The binder covers a patch of the MJ1316 RNA cyclic group end recognition domain-containing protein from Methanomicrobiales where the N-terminal helix lies beside a few strands and their connecting loops. It is a mixed surface, with arginines, a histidine and an aspartate set among nonpolar side chains. The binder is an antibody Fv.

Target sequence: MRTSQALLLRYRHDPSFEFSRVLVTYVDRGAPGDLSSVGGGEIVRLGPGFFDVLREERAVTVPYHRIRRISYDGVVVWEKE

Starting design: VH: QVQLVQSGGGLVKPGGSLRLSCAASGFTFSRYYMSWIRQAPGKGLEWVSDINPDGSKTEYADFVKGRLTISRDNVKNSMYLHMNSLRVEDTAVYYCARRDPSFDVWGQGTLVTVSA VL: EIVMTQSPGTLSLSPGETATLSCRASQMDEDYTLAWYQQRRGQAPRLLIYGTSGRFTDTPDRFRGSGSGTDFILTISRLEPEDFAVYYCQYETRTPTTFGQGTKLEIK

Folding the sequences together gives this model.
Amino acid sequence: MRTSQALLLRYRHDPSFEFSRVLVTYVDRGAPGDLSSVGGGEIVRLGPGFFDVLREERAVTVPYHRIRRISYDGVVVWEKE
Amino acid sequence: QVQLVQSGGGLVKPGGSLRLSCAASGFTFSRYYMSWIRQAPGKGLEWVSDINPDGSKTEYADFVKGRLTISRDNVKNSMYLHMNSLRVEDTAVYYCARRDPSFDVWGQGTLVTVSA
Amino acid sequence: EIVMTQSPGTLSLSPGETATLSCRASQMDEDYTLAWYQQRRGQAPRLLIYGTSGRFTDTPDRFRGSGSGTDFILTISRLEPEDFAVYYCQYETRTPTTFGQGTKLEIK
């Protein structure tokens, strides 16, 4: 299991956290700076190699390896080198 | 309180039809994948079907063979299993569940009995 | 398709003892998430362990999930009467998903 996936699962299921305070920044070719960000409220599924996000009323699948940064409550908690 | 409440089971003859219902409350239903899982008497858990948040994508176990159809109504916060051409081997308790990605919320189960 | 094989089929123990339940996947997939569920007699299943080792809400700390590759363990320390139930593992993959056949933990 990838470290980013395990961290997202913890924020998702551990009652001491609120998943809506998560922000995930990932590689998105074509977006400004080739990066996009999604809040926990827009993540509809955490899967075994990907997560699904709502974008413009449709689900888009993003592999975990595209994640560059995860923040919680505005504080960076994980970042890819 | 996060809750899934099921209804719609019963006794039906082979070849018959039923519709199972699963009503959600206490969470934003339209944001979640939903699933059906079944359990034959004295047996283990068997995944039946998934449906994505907006209902545009569905997946089924191979044994379904087009006889069972999952659907959802995000206005009514409800999910359904439309069961047709039922066979004796479809006799089971059917559970609805929220998927994230494990099955973290379960309904109480609905018994479907298929018997001549 | 990945087959999940649980062992033992039935485990007979007394309160206060430690239970060790095994789950083996027929093939390895590094992207899979493993979960453990408890089903008490006459009840719906409930999630105990997510992500191989994460304890879900209200899961007591005596429940510990571990493992890697194809071999996974649920350990239940200091068994309480309410722990005598059936336990299922689930190797979460893309759809379709599969469950193990279950391990019944019964009072000796």

Heavy-chain residues carry the prefix H:, light-chain residues L:, and target residues none. Numbering runs sequentially along each chain. Every structure and outcome here comes from computation, with no laboratory measurement behind it.

## Candidate 1: H:Arg99

Mutating H:Arg99 to Leu is predicted to improve binding greatly. This CDR-H3 arginine sits close to Arg45, on a target strand. Leucine packs against Arg45 instead, probably replacing charge repulsion with a nonpolar contact. Nearby, H:Pro101 gains packing on His13 and a backbone hydrogen bond to Arg45, while L:Phe56 loses its contact with His13. This becomes the running best.

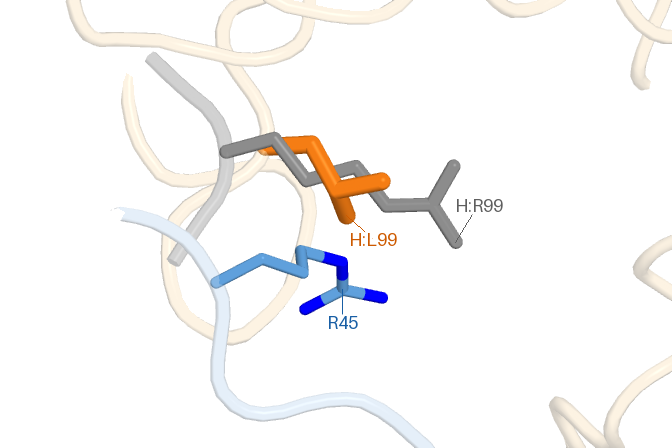
H:Arg99 to Leu beside Arg45, with the old side chain gray, the new one orange and target residues blue. Only one of the repeated predictions is pictured each time, with dashes for its possible hydrogen bonds; the text goes by what most predictions agree on, which may be fewer bonds.

## Candidate 2: H:Tyr33 and L:Arg94

With H:Tyr33 to Ser and L:Arg94 to Thr, predicted affinity is far lower. In the running best, the CDR-H1 tyrosine packs on Arg45 and hydrogen-bonds to Asp52, while the CDR-L3 arginine only grazes Pro48. The variant has no reliable pose. Losing the tyrosine is the likelier cause, but the pair cannot establish that.

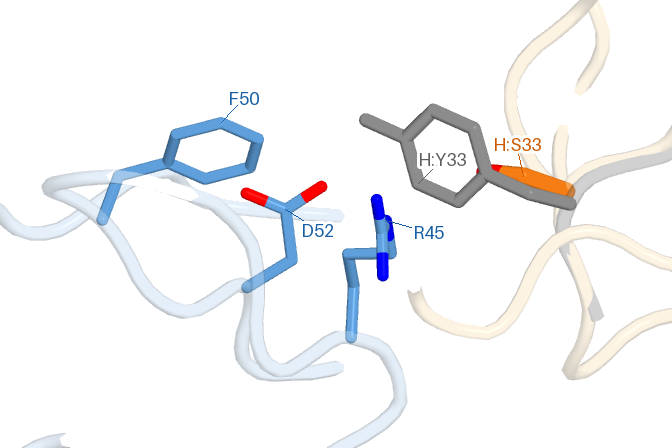
H:Tyr33 to Ser near Arg45, Phe50 and Asp52, overlaid on the earlier pose.

## Candidate 3: L:Gly51

Changing L:Gly51 to Lys makes predicted binding much weaker. This CDR-L2 glycine just brushes Met1, and the lysine variant cannot be placed with confidence. A long, positive side chain may not fit so near the target's N-terminal helix.

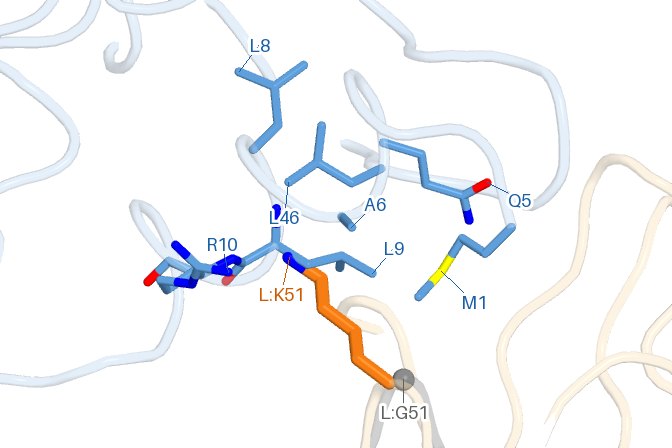
L:Gly51 to Lys near Met1, Gln5 and Leu9, overlaid on the earlier pose.

## Candidate 4: H:Asp100 and L:Tyr32

Together, H:Asp100 to Ser and L:Tyr32 to Ile weaken the modelled interaction sharply. The aspartate forms a salt bridge with Arg12 and a hydrogen bond to His13, both on the helix; the CDR-L1 tyrosine lightly touches Met1, Gln5 and Pro48. Serine cannot supply the charge, though either mutation could be responsible, and no dependable pose emerges.

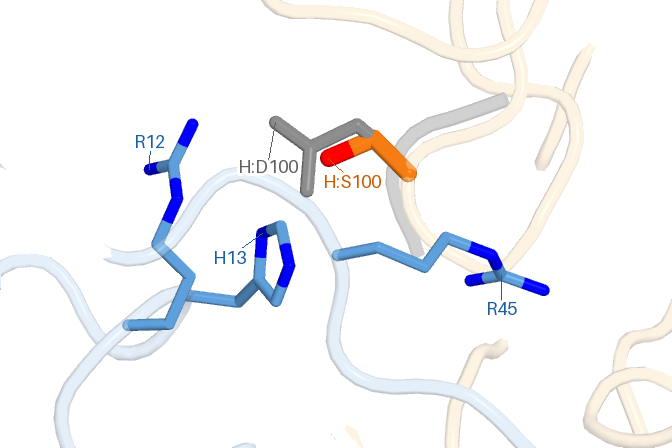
H:Asp100 to Ser near Arg12, His13 and Arg45, overlaid on the earlier pose.

## Candidate 5: H:Tyr33

On its own, H:Tyr33 to Arg is predicted to impair binding severely. Arginine still packs on Arg45, but brings a like charge beside it and loses the hydrogen bond to Asp52. H:Pro53 also leaves Val44, and H:Pro101 loses its backbone bond to Arg45.

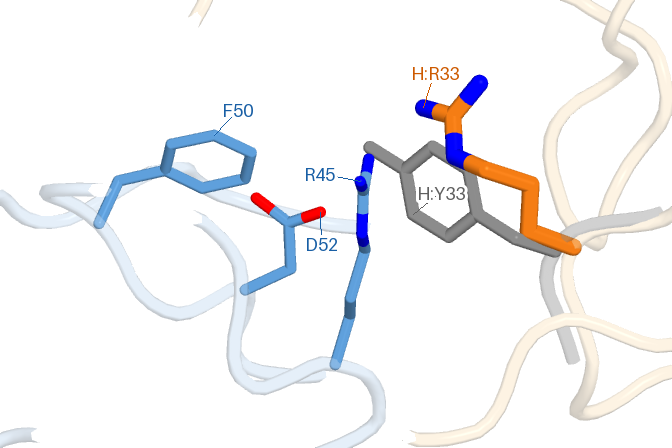
H:Tyr33 to Arg beside Arg45, Phe50 and Asp52.

## Candidate 6: H:Tyr33

Predicted affinity is also much lower for H:Tyr33 to Ile. Packing on Arg45 survives, but the Asp52 hydrogen bond and the contact between H:Pro53 and Val44 disappear. Since isoleucine is neutral, repulsion cannot be the whole story here: the position seems to need tyrosine's ring and hydroxyl.

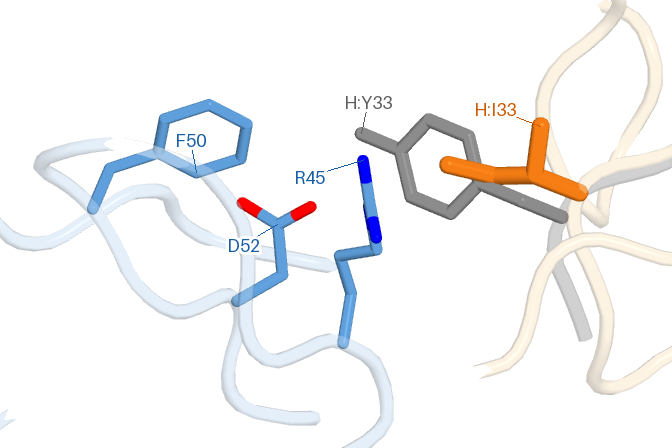
H:Tyr33 to Ile beside Arg45, Phe50 and Asp52.

## Candidate 7: L:Tyr50 and L:Arg94

Combining L:Tyr50 to Gln with L:Arg94 to Ile gives far weaker predicted binding. The tyrosine, a framework residue, lies against Leu9 and His13, whereas the arginine hardly reaches Pro48. Glutamine may cover the helix poorly, but the pose is uncertain and the two effects cannot be separated.

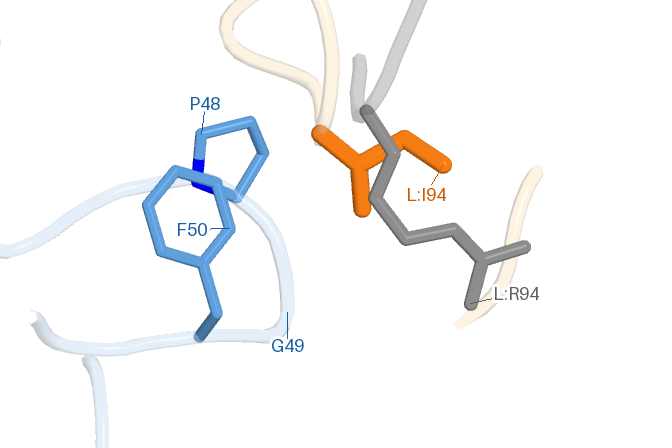
L:Arg94 to Ile near Pro48, Gly49 and Phe50, overlaid on the earlier pose.

## Candidate 8: L:Tyr32 and L:Thr95

The modelled interaction gets much weaker with L:Tyr32 to Ser and L:Thr95 to Tyr. The original tyrosine only skims the target and the CDR-L3 threonine makes no steady contact, so the contacts do not explain the loss. The variant lacks a trustworthy pose.

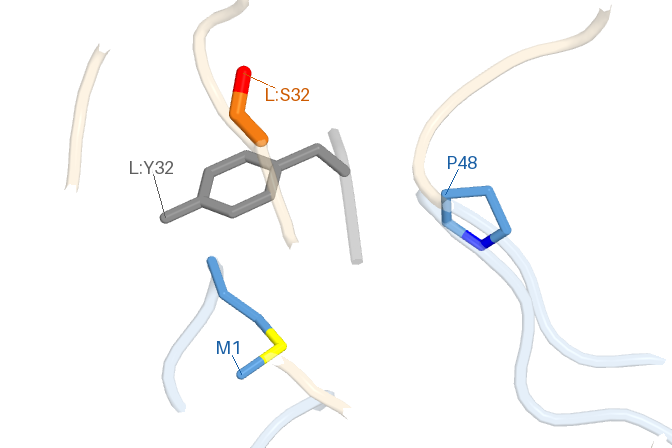
L:Tyr32 to Ser near Met1 and Pro48, overlaid on the earlier pose.

## Candidate 9: L:Glu92

Shortening L:Glu92 to Asp leaves predicted affinity about the same. Either acid at this CDR-L3 position forms a salt bridge with Arg45 and packs on Pro48, suggesting that length is flexible when the charge is kept. The running best stays.

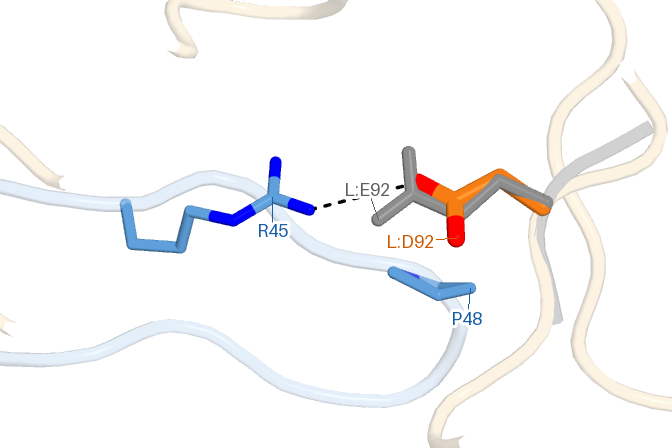
L:Glu92 to Asp beside Arg45 and Pro48.

## Candidate 10: L:Tyr50

Mutating L:Tyr50 to Leu is predicted to impair binding. Leucine keeps the contact with His13 but loses Leu9, and H:Asp100 no longer hydrogen-bonds to His13. The broader aromatic ring appears better suited to spanning this face of the helix.

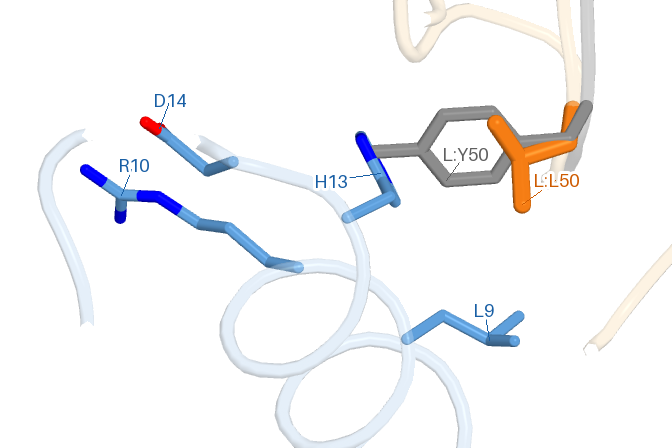
L:Tyr50 to Leu near Leu9, Arg10, His13 and Asp14.

## Candidate 11: H:Pro53 and L:Thr33

With H:Pro53 to Val and L:Thr33 to Asn, predicted binding is stronger. In CDR-H2, valine packs on Val44 as proline does; in CDR-L1, asparagine grazes Gln5 and Pro48 as threonine does. These unchanged contacts do not explain the gain, and neither mutation can take sole credit. Both enter the running best.

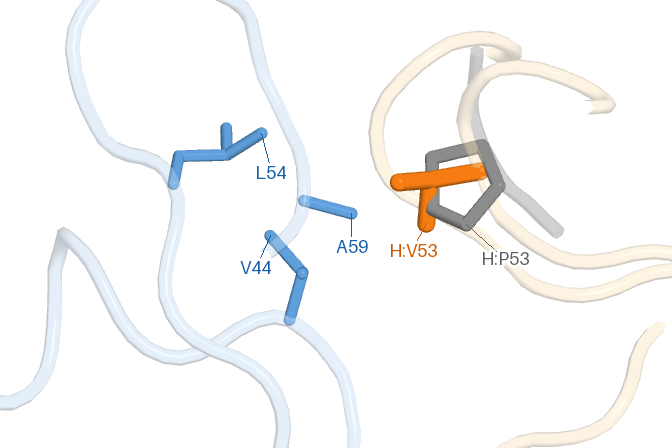
H:Pro53 to Val near Val44, Leu54 and Ala59.

## Candidate 12: H:Pro101 and L:Pro96

Pairing H:Pro101 to Ser with L:Pro96 to Ser leaves the modelled interaction essentially unchanged. H:Ser101 gives up proline's packing on His13 and backbone bond to Arg45, but hydrogen-bonds to His13 in place of H:Asp100, whose backbone now bonds to Arg45. The exchange may roughly balance. Neither residue at L:96 makes steady contact, and the pair is not kept.

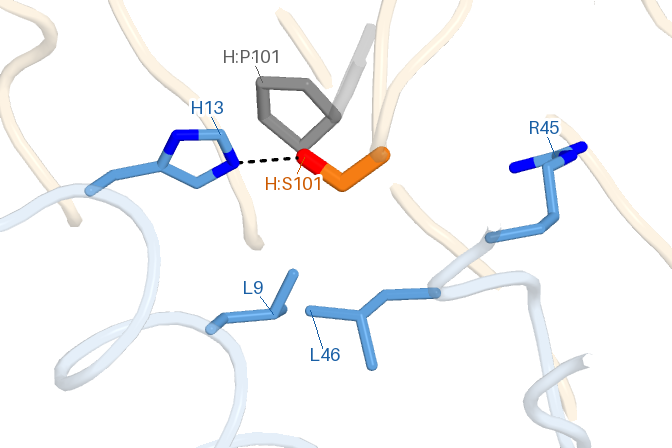
H:Pro101 to Ser among Leu9, His13, Arg45 and Leu46.

## Candidate 13: H:Pro101

Predicted affinity drops steeply for H:Pro101 to Phe. The ring packs on Leu9, Arg12 and His13, yet H:Asp100 loses its hydrogen bond to His13, which phenylalanine, unlike serine, cannot replace. The bulk may also strain the loop's fit, outweighing the added packing.

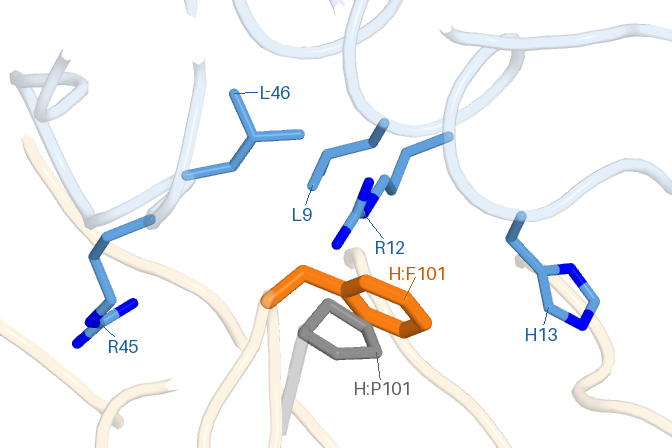
H:Pro101 to Phe among Leu9, Arg12, His13, Arg45 and Leu46.

## Candidate 14: H:Pro101 and L:Glu92

Predicted binding holds about level with H:Pro101 to Ser and L:Glu92 to Asp. Serine again takes over the hydrogen bond to His13, this time also packing on Leu46, and aspartate preserves the salt bridge with Arg45. Both seem tolerated, but neither is carried forward.

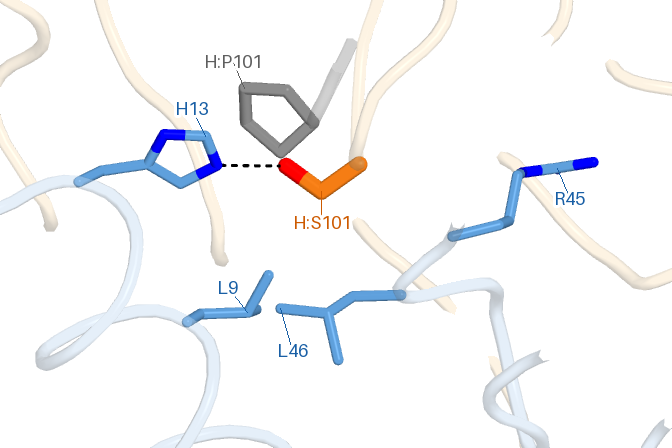
H:Pro101 to Ser near Leu9, His13, Arg45 and Leu46.

## Candidate 15: H:Arg31 and L:Tyr32

The mutations H:Arg31 to Phe and L:Tyr32 to Asp are predicted to impair binding heavily. In the running best, the CDR-H1 arginine hydrogen-bonds to the Gly41 backbone and packs on Val44, while the tyrosine rests on Met1. Phenylalanine's side chain cannot donate that bond, and aspartate suits methionine poorly. Either could matter, and the variant's pose is unresolved.

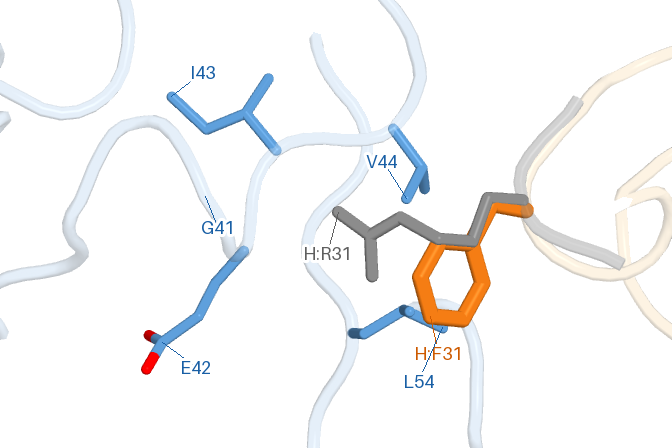
H:Arg31 to Phe near Gly41, Val44 and Leu54, overlaid on the earlier pose.

## Candidate 16: L:Thr95

Changing L:Thr95 to Ser makes little difference to predicted affinity. Neither side chain holds a steady target contact. Elsewhere, H:Lys57 gains a hydrogen bond to Thr61 without evident benefit, and the running best stands.

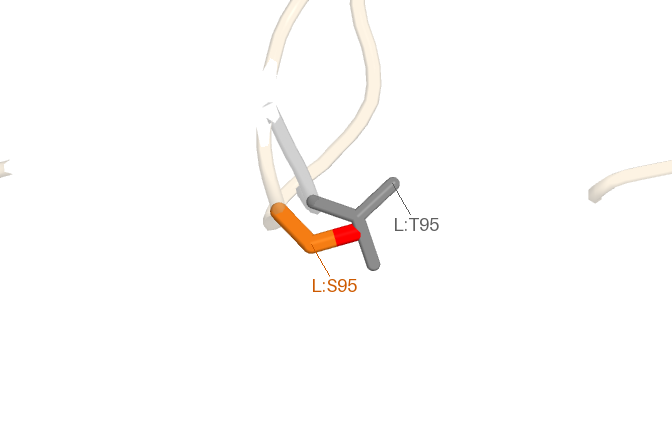
L:Thr95 to Ser, with no target residue close enough to draw.

## Candidate 17: H:Asp100

With H:Asp100 to Lys, the modelled interaction gets far weaker. No credible pose remains, but lysine would put a positive charge where aspartate pairs with Arg12 and bonds to His13. Together with the serine variant, this suggests the position needs an acid.

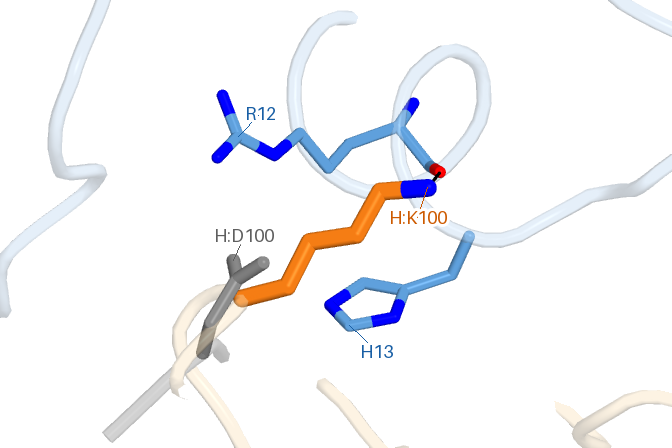
H:Asp100 to Lys beside Arg12 and His13.

## Candidate 18: L:Glu30

Predicted binding is weaker after L:Glu30 to Asp. This CDR-L1 glutamate lightly touches Met1 and Arg2, while aspartate reaches only Met1. The shorter acid may sit too far from Arg2's positive charge, although such faint contacts are thin evidence.

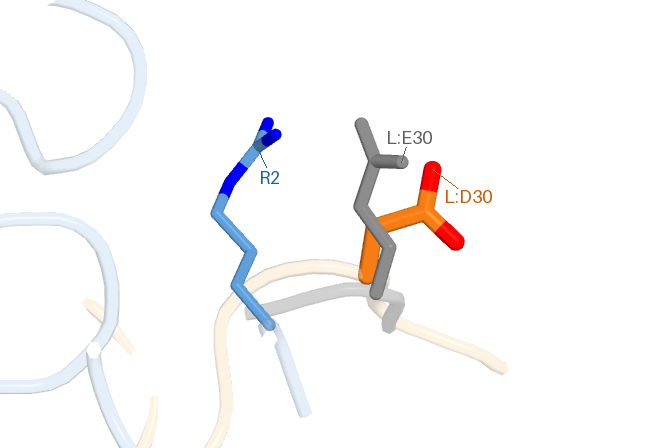
L:Glu30 to Asp near Arg2.

## What the target wants

The best design overall is candidate 11, carrying H:Arg99 to Leu, H:Pro53 to Val and L:Thr33 to Asn. Its interface is modelled confidently, and its predicted binding is far stronger than the starting design's.

Final design: VH: QVQLVQSGGGLVKPGGSLRLSCAASGFTFSRYYMSWIRQAPGKGLEWVSDINVDGSKTEYADFVKGRLTISRDNVKNSMYLHMNSLRVEDTAVYYCARLDPSFDVWGQGTLVTVSA VL: EIVMTQSPGTLSLSPGETATLSCRASQMDEDYNLAWYQQRRGQAPRLLIYGTSGRFTDTPDRFRGSGSGTDFILTISRLEPEDFAVYYCQYETRTPTTFGQGTKLEIK

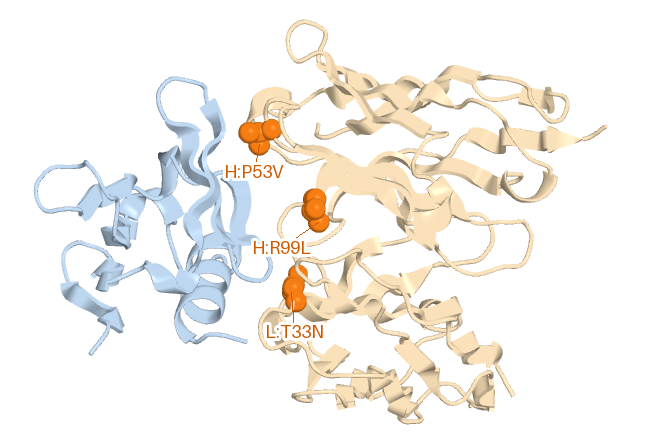
The final complex, with the target pale blue, the binder pale orange and side chains changed from the start as orange spheres.

Around Arg45, the predictions favor nonpolar leucine at H:99, an acid of either length at L:92, and tyrosine at H:33, which also bonds to Asp52. Along the helix, they favor aspartate at H:100 for Arg12 and His13, a small residue such as proline or serine at H:101, and tyrosine at L:50 across Leu9 and His13.

At the edges, they favor H:Val53 and L:Asn33 as a pair, and glutamate over aspartate at L:30. H:Arg31 and L:Tyr32 look worth keeping, though neither is changed alone.

The predictions argue against positive charge facing Arg45 or Arg12, bulk at H:101, lysine at L:51, and trading the tyrosines at H:33 and L:50 for aliphatic side chains.